# Antibody Fv variants against a YdhG-like protein

A tryptophan, the second of an adjacent pair in a loop, marks this site on the YdhG-like domain-containing protein from Streptomycetaceae. All structures and outcomes here are computed predictions, untested by experiment.

Target: MDRVQEYIDAIPPGHRPLFDRVSGLILKEFPQVSVALSYGMPTYRVGKRRLYIGVWWHGVSIYGWGTDRDGGFSARHPTLISGKATIRLRSMDMAAVTDDELRALIRAALTA

Starting Fv: VH: EVQLVQSGAEVKKPGASVKVSCKASGYTFTSYPMHWVRQAPGQGLEWIGGIDPGSGNAFYRRKFQGRVTMTADTSTSTVYMELSSLRSEDTAVYYCARSDDDRRIFYYWGQGTLVTVSS VL: DVQVTQSPSSLSASVGDRVTITCRSSESVEEGDIGIYISWYLHKPGKAPQLLIYETSKRASGVPDRFSGSGSGTDFTLTISSLQPEDFATYYCQQFNIAYATFGQGTKVEIK

In silico complex, binder last:
Amino acid sequence: MDRVQEYIDAIPPGHRPLFDRVSGLILKEFPQVSVALSYGMPTYRVGKRRLYIGVWWHGVSIYGWGTDRDGGFSARHPTLISGKATIRLRSMDMAAVTDDELRALIRAALTA
Amino acid sequence: EVQLVQSGAEVKKPGASVKVSCKASGYTFTSYPMHWVRQAPGQGLEWIGGIDPGSGNAFYRRKFQGRVTMTADTSTSTVYMELSSLRSEDTAVYYCARSDDDRRIFYYWGQGTLVTVSS
Amino acid sequence: DVQVTQSPSSLSASVGDRVTITCRSSESVEEGDIGIYISWYLHKPGKAPQLLIYETSKRASGVPDRFSGSGSGTDFTLTISSLQPEDFATYYCQQFNIAYATFGQGTKVEIK
């Protein structure tokens, strides 16, 4: 069984729409991205760059964008930053972050 | 003052289901995830899964997916874990434990509930 | 899934001994910006587990300073600087990956 698909199938229904939103934006922006599990979560790789997309208790966590490669996300949404460099999106407030902001983050993180 | 009080010991036959409860007090019930951890005789601690009581969303360890259901009743501040299709290797002490979102720790634990599965 | 493995499985020690227990994660917790934390627990038969160390090196409230934690990457340690009679127990490392927890198999510390 595909380990990524197994992970996705186990996502709680309350978090699945937000996960699909983030994943869909990555796939649209980088159609040739490779997806595999790393650190127990779906990992989207373009060359030597990657984003880790995991499900957490209240939504979706994003890791791996690297120093200065968040497209201004942290400055606009400081309350969504947790720990060293984790973005924690909340399923109960999906509209707090626009698709354009997520696309900017994705482009900044995955563009060489 | 945080307290987690679990339901009493259970004896079940193989193939049956068991539902263990964990009543929380001393904090805002919906603000913290509740987890279930078991220890079979002679074995180590094994995480089963957890639930966000505010949303009802639950996460289960892969090996229990399909056999376990966790629910929360906010009106009684109680979390339930139901394990179905019981087998002798499910004999264990089952603990509820509260985690903190930011610290990823189990600081508060229930007293444990012995579930015995025997034919 | 991220796995954690402890070493040794058991050890014999005397009161006053320095004891070191190791925990290895199957994936590096410091690769990129991922913050994966290691916690340590003490467990005695008939009692609930007790948190000792969280976030790799922080002592929980009420835990004596003879307990310390350290490590990075895939390798983490719990050290008891001077073993006391109440410290004979089984110790577990635990890793919390986003919403998923994994315990090590345990290390039993016995009187010799």
């Amino acid at each position: 069984m595909d380990r990524v698909q197994e992970y996705i199938d186990a996502i709680p229904p309350g978090h699945r729409p937000l996960f699909d939103r983030v994943s869909g934006l990555i796939l649209k922006e980088f159609p040739q991205v490779s997806v595999a599990l790393s650190y127990g979560m779906p990992t989207y790789r373009v060359g030597k760059r990657r984003l880790y997309i995991g499900v957490w208790w209240h939504g979706v966590s994003i890791y791996g964008w690297g120093t200065d490669r968040d497209g201004g996300f942290s400055a606009r949404h400081p309350t969504l930053i947790s720990g060293k460099a984790t973005i924690r999106l909340r399923s109960m407030d999906m509209a707090a972050v626009t698709d354009d902001e997520l696309r900017a983050l994705i482009r900044a993180a995955l563009t060489a | 003052e945080v307290q987690l009080v679990q339901s009493g010991a259970e004896v079940k036959k193989p193939g049956a289901s068991v539902k263990v409860s964990c009543k929380a007090s001393g904090y805002t019930f919906t603000s913290y995830p509740m987890h279930w951890v078991r220890q079979a005789p002679g074995q180590g601690l094994e995480w089963i899964g957890g639930i966000d009581p505010g949303s009802g969303n639950a996460f289960y360890r892969r090996k229990f997916q399909g056999r376990v259901t966790m629910t929360a009743d906010t009106s009684t501040s109680t979390v339930y874990m139901e394990l179905s299709s019981l087998r002798s290797e499910d004999t264990a002490v089952y603990y509820c434990a509260r985690s903190d979102d930011d610290r990823r720790i189990f600081y508060y634990w229930g007293q444990g509930t012995l579930v015995t599965v025997s034919s | 899934d991220v796995q954690v493995t402890q070493s040794p499985s058991s050890l014999s020690a005397s009161v006053g001994d320095r004891v070191t227990i190791t925990c290895r994660s199957s994936e590096s917790v410091e690769e990129g910006d991922i913050g994966i934390y290691i916690s340590w627990y003490l467990h005695k038969p008939g009692k609930a587990p007790q948190l000792l160390i969280y976030e790799t090196s922080k002592r929980a409230s009420g835990v004596p300073d003879r307990f310390s934690g350290s490590g990075s990457g895939t390798d983490f340690t719990l050290t008891i600087s001077s073993l006391q009679p109440e410290d004979f127990a089984t110790y577990y490392c635990q890793q919390f990956n986003i919403a998923y927890a994994t315990f090590g198999q345990g290390t039993k510390v016995e009187i010799k």

Numbering is sequential along each chain. Each step mutates the parent sequence, meaning the best design so far.

## Step 1: VH glycine 50 to valine, VL glutamate 31 to phenylalanine

The predicted affinity of this double variant comes out behind that of the parent sequence. Neither design docks reliably, so contacts cannot explain the loss.

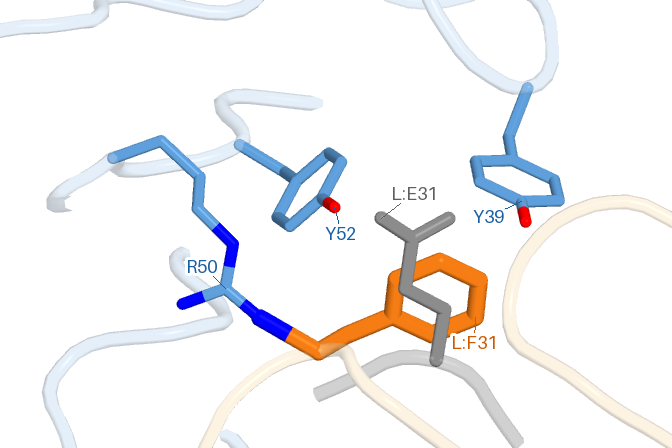
VL glutamate 31 (gray) to phenylalanine (orange), with target Tyr39, Arg50 and Tyr52 (blue). These views use one predicted model apiece and draw its polar contacts as dashes; some don't hold up in repeat predictions, and the text doesn't count them.

## Step 2: VL glutamate 27 to arginine

The VL Arg27 variant is predicted to perform worse than the parent sequence. The mutation reverses a CDR-L1 charge, and the binding mode remains uncertain.

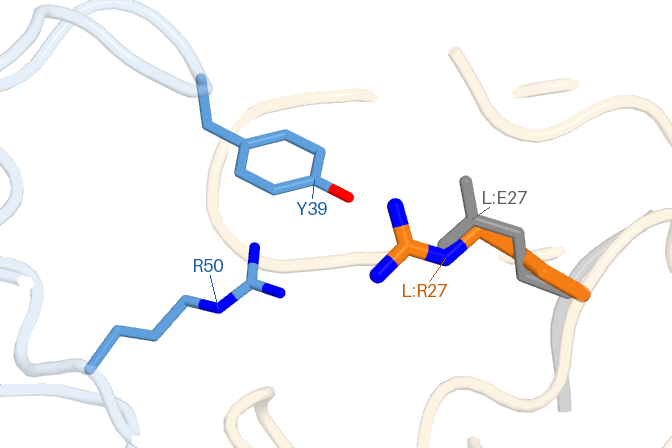
VL glutamate 27 to arginine, parent overlaid on the variant's pose, with target Tyr39 and Arg50.

## Step 3: VL aspartate 33 to asparagine

Modelled binding of the VL Asn33 variant is weaker than the parent's. CDR-L1 loses a charge at similar side-chain size, but no dependable complex shows why that matters.

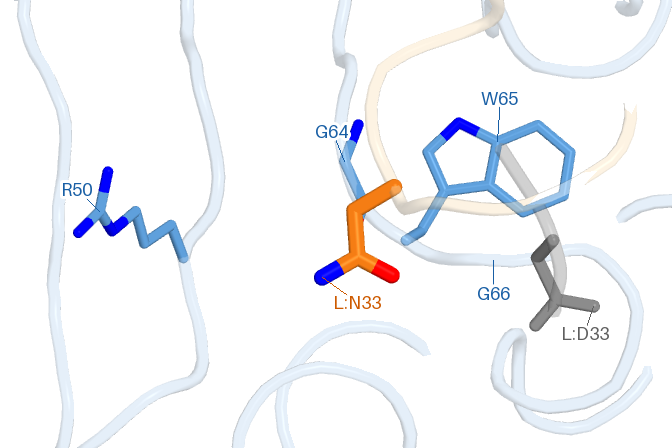
VL aspartate 33 to asparagine, parent overlaid on the variant's pose, with target Arg50 and Trp65.

## Step 4: VH proline 33 to phenylalanine, VH aspartate 101 to glycine

With these CDR-H1 and CDR-H3 mutations, computed affinity falls behind the parent's. Placement on the target is still unresolved, and the starting Fv remains the parent sequence.

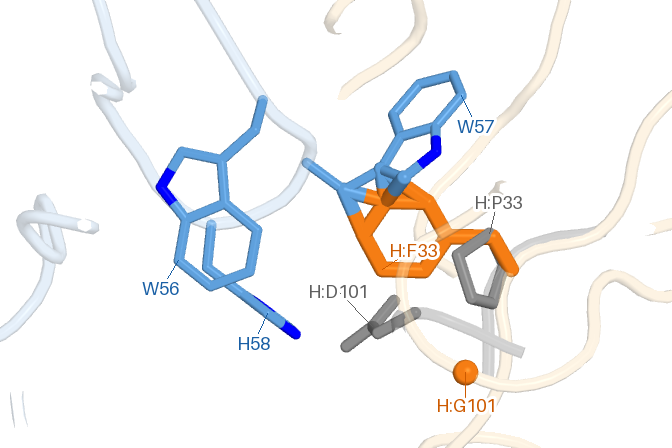
VH proline 33 to phenylalanine and aspartate 101 to glycine, with target Trp56, Trp57 and His58.

## Step 5: VL asparagine 97 to leucine

The VL Leu97 variant is predicted to perform far better and becomes the parent sequence. The Fv now takes a defined position, with this CDR-L3 leucine against target Tyr39. A nonpolar side chain probably suits the aromatic ring better than an amide does.

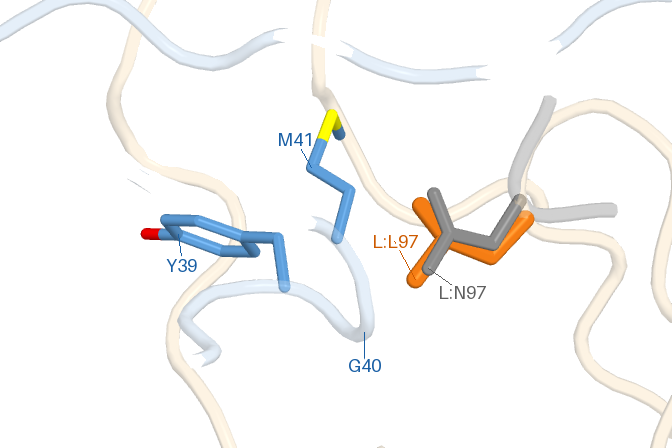
VL asparagine 97 to leucine, with target Tyr39, Gly40 and Met41.

## Step 6: VH asparagine 57 to aspartate

Expected binding of the VH Asp57 variant is far weaker than the parent's. The CDR-H2 asparagine rests on target Pro12 and His15 and hydrogen-bonds to the Gly14 backbone; with aspartate, docking becomes unreliable. Losing a hydrogen-bond donor or partly burying a charge may be responsible.

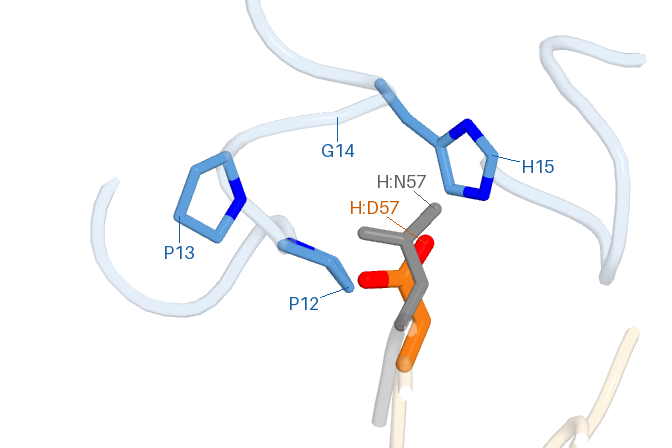
VH asparagine 57 to aspartate, with target Pro12, Gly14 and His15.

## Step 7: VH phenylalanine 59 to tyrosine

The predicted affinity of the VH Tyr59 variant comes out far behind the parent's. Phenylalanine lies against target Pro12, Val55 and Trp57, whereas tyrosine leaves the complex poorly defined. This nonpolar patch may have no room or partner for a hydroxyl.

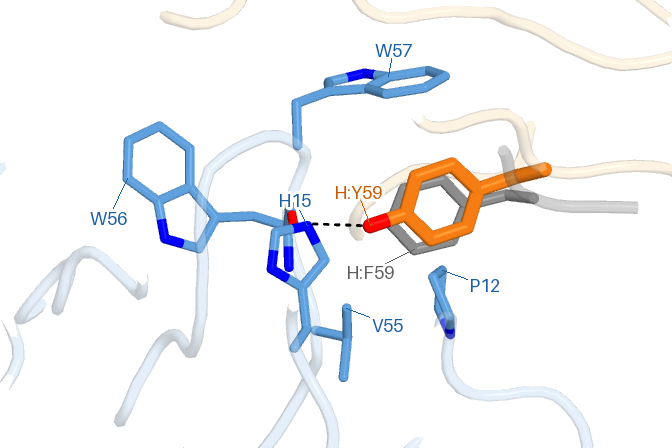
VH phenylalanine 59 to tyrosine, with target Pro12, Val55 and Trp57.

## Step 8: VL isoleucine 98 to glycine

The VL Gly98 variant is predicted to perform far better and is carried forward. Isoleucine contacts target Met41, Trp56 and Tyr63; glycine instead hydrogen-bonds to Tyr63 through its backbone.

The Fv shifts, gaining hydrogen bonds from VH Arg104, VL Glu31 and the VL Gly32 backbone to target Ser82, Ser38 and Tyr39, respectively. VH Asn57 releases target Gly14 and His15, and VL Glu27 loses its bond to the target Tyr39 backbone. Removing bulk plausibly lets the loops seat more favorably.

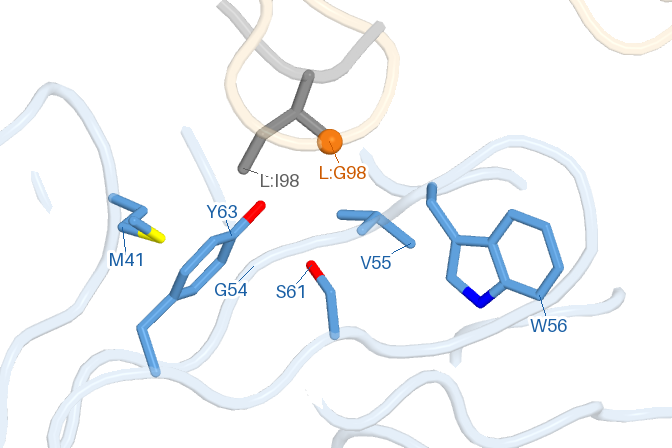
VL isoleucine 98 to glycine, with target Met41, Trp56 and Tyr63.

## Step 9: VL aspartate 33 to tyrosine

Computed binding of the VL Tyr33 variant is far weaker than the parent's. Aspartate only grazes target Lys84, and tyrosine merely brushes target Tyr52 and Gly64. The cost may be indirect: VL Gly32 loses its bond to target Tyr39, and VL Tyr37 leaves target Lys84.

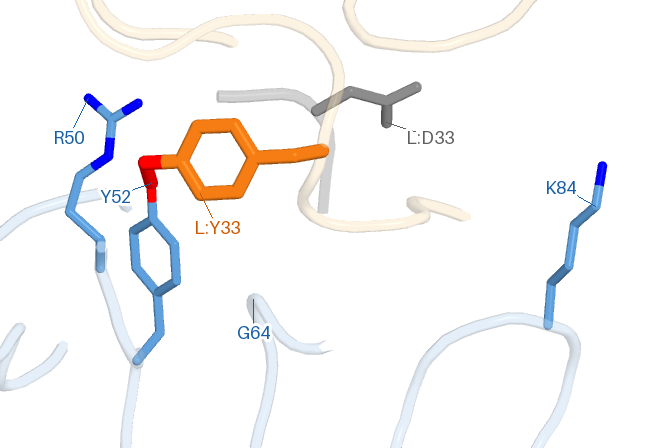
VL aspartate 33 to tyrosine, with target Tyr52, Gly64 and Lys84.

## Step 10: VH proline 33 to alanine, VL isoleucine 34 to asparagine

This pair puts predicted affinity far behind the parent's. The proline meets target Trp57, and the isoleucine nestles among target Tyr39, Tyr52 and Tyr63; the variant cannot be placed reliably. Lost hydrophobic packing at either position could explain this.

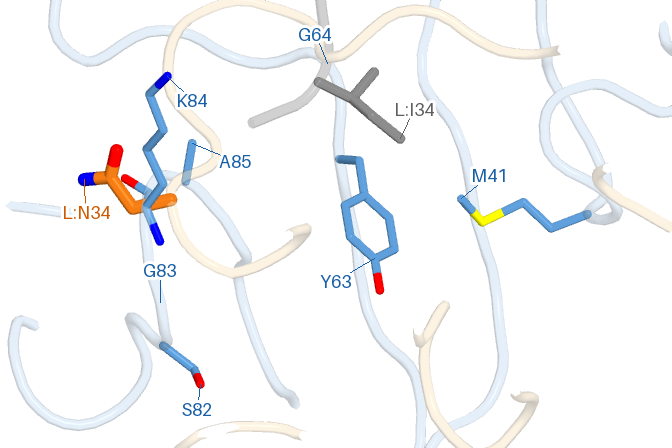
VL isoleucine 34 to asparagine, overlaid on the parent's pose, with target Met41, Tyr63 and Lys84.

## Step 11: VL glutamate 30 to aspartate, VL glycine 98 to threonine

This double variant is expected to perform far worse than the parent sequence. Backbone hydrogen bonds from VL Glu30 to target Arg50 and from VL Gly98 to target Tyr63 disappear. Aspartate finds no lasting partner, and threonine scarcely reaches target Met41. VL Glu31 also loses target Ser38 and Tyr39, and new polar contacts elsewhere do not compensate. Branched threonine may crowd the interface as isoleucine seemingly does, although the mutations are not separated.

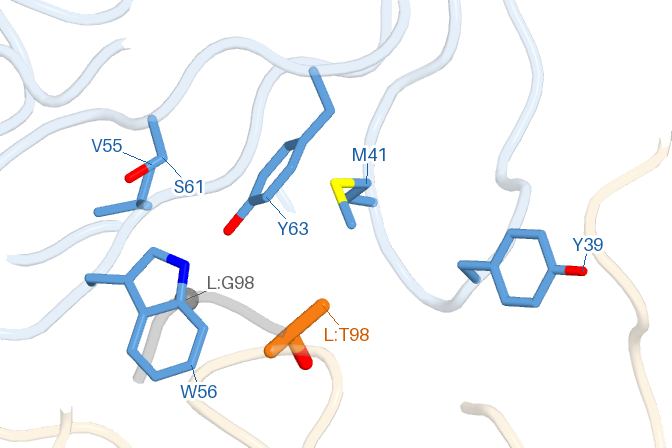
VL glycine 98 to threonine, with target Met41, Trp56 and Tyr63.

## Step 12: VL glutamate 31 to aspartate, VL tyrosine 100 to glutamine

Modelled binding with both mutations is far weaker than the parent's. Aspartate keeps the salt bridge to target Arg50 but loses glutamate's hydrogen bonds to target Ser38 and Tyr52 and its contact with Tyr39, suggesting that reach matters alongside charge. Glutamine gives up tyrosine's packing against target Tyr7 and only skims Gly40. Either loss could contribute.

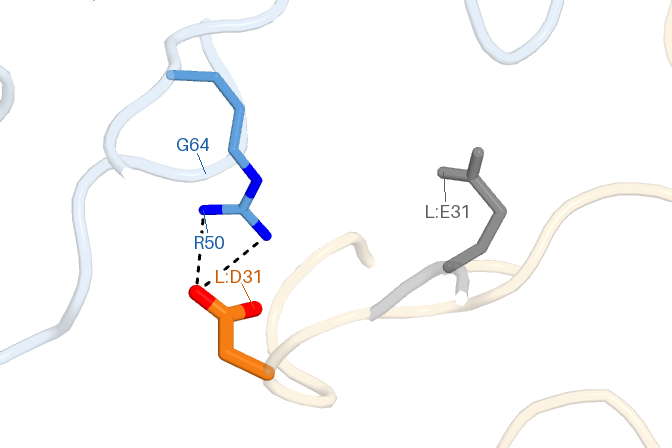
VL glutamate 31 to aspartate, parent overlaid on the variant's pose, with target Arg50 and Gly64.

## Step 13: VH arginine 104 to phenylalanine, VL isoleucine 34 to leucine

The computed affinity of this variant comes out far behind the parent's. Phenylalanine trades arginine's hydrogen bond to target Ser82 for contact with Trp57, while leucine touches the same tyrosines as isoleucine. The Fv shifts: target Tyr39 engages VL Glu27 and Val29 instead of VL Glu31 and Gly32, and the bond to target Ser38 breaks. This rearrangement may be the cost, whichever mutation drives it.

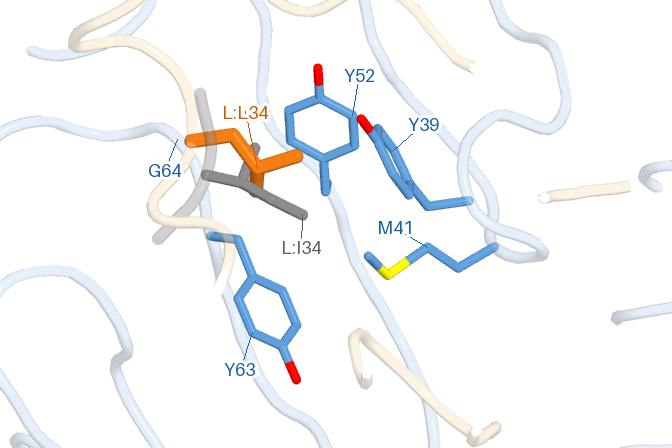
VL isoleucine 34 to leucine, with target Tyr39, Tyr52 and Tyr63.

## Step 14: VH isoleucine 51 to leucine, VH arginine 104 to aspartate

This variant is predicted to perform better than the parent sequence, and both mutations are kept. VH residue 51 hardly contacts target Trp57 in either form. VH Arg104 bonds to target Ser82 but sits near the like-charged Arg88, with which aspartate forms a salt bridge. VL Ile36 also moves from target Tyr39 to Tyr63. Replacing repulsion with attraction is a plausible explanation, though neither mutation is tested alone.

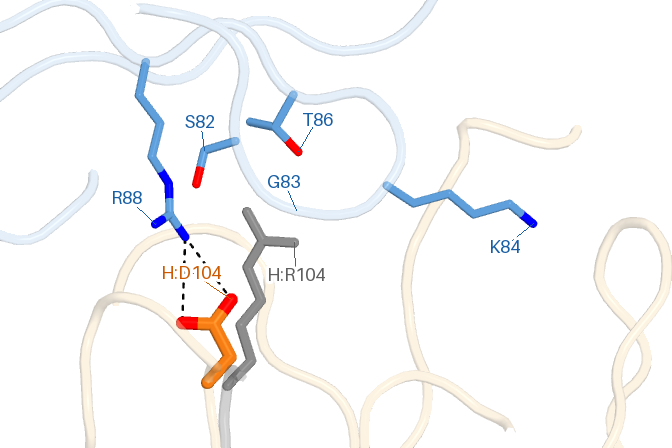
VH arginine 104 to aspartate, with target Ser82, Lys84 and Arg88.

## What the target wants from a binder

The best design combines VL Leu97 and Gly98 with VH Leu51 and Asp104, and its predicted binding far exceeds that of the starting Fv.

Final Fv: VH: EVQLVQSGAEVKKPGASVKVSCKASGYTFTSYPMHWVRQAPGQGLEWIGGLDPGSGNAFYRRKFQGRVTMTADTSTSTVYMELSSLRSEDTAVYYCARSDDDRDIFYYWGQGTLVTVSS VL: DVQVTQSPSSLSASVGDRVTITCRSSESVEEGDIGIYISWYLHKPGKAPQLLIYETSKRASGVPDRFSGSGSGTDFTLTISSLQPEDFATYYCQQFLGAYATFGQGTKVEIK

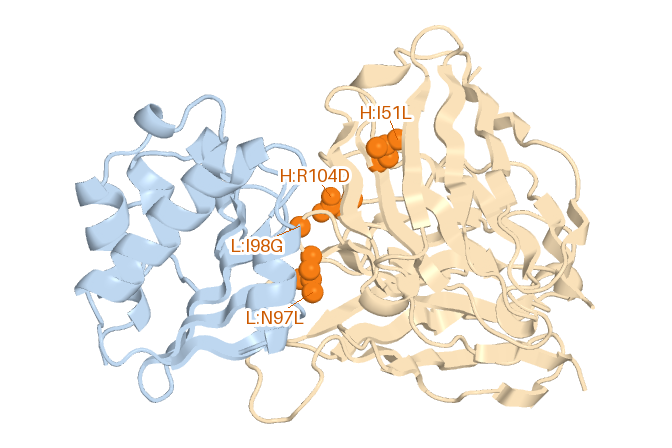
The final complex, with the target pale blue, the Fv pale orange and mutated side chains as orange spheres.

The predictions favor nonpolar cover for two aromatic patches. Aliphatic VL Ile34 and Leu97 meet target Tyr39 and Tyr63, while VH Pro33 and Phe59 lie against the loop tryptophan, target Trp57. Around these, they favor glycine at VL 98, a long acidic side chain at VL 31 reaching target Ser38, and a neutral amide at VH 57. Paired mutations more tentatively support an acid at VH 104 facing target Arg88 and an aromatic ring at VL 100 against target Tyr7.

They disfavor branched side chains at VL 98, a hydroxyl at VH 59, aspartate at VH 57, asparagine at VL 97, and replacing VL Asp33 with asparagine or tyrosine.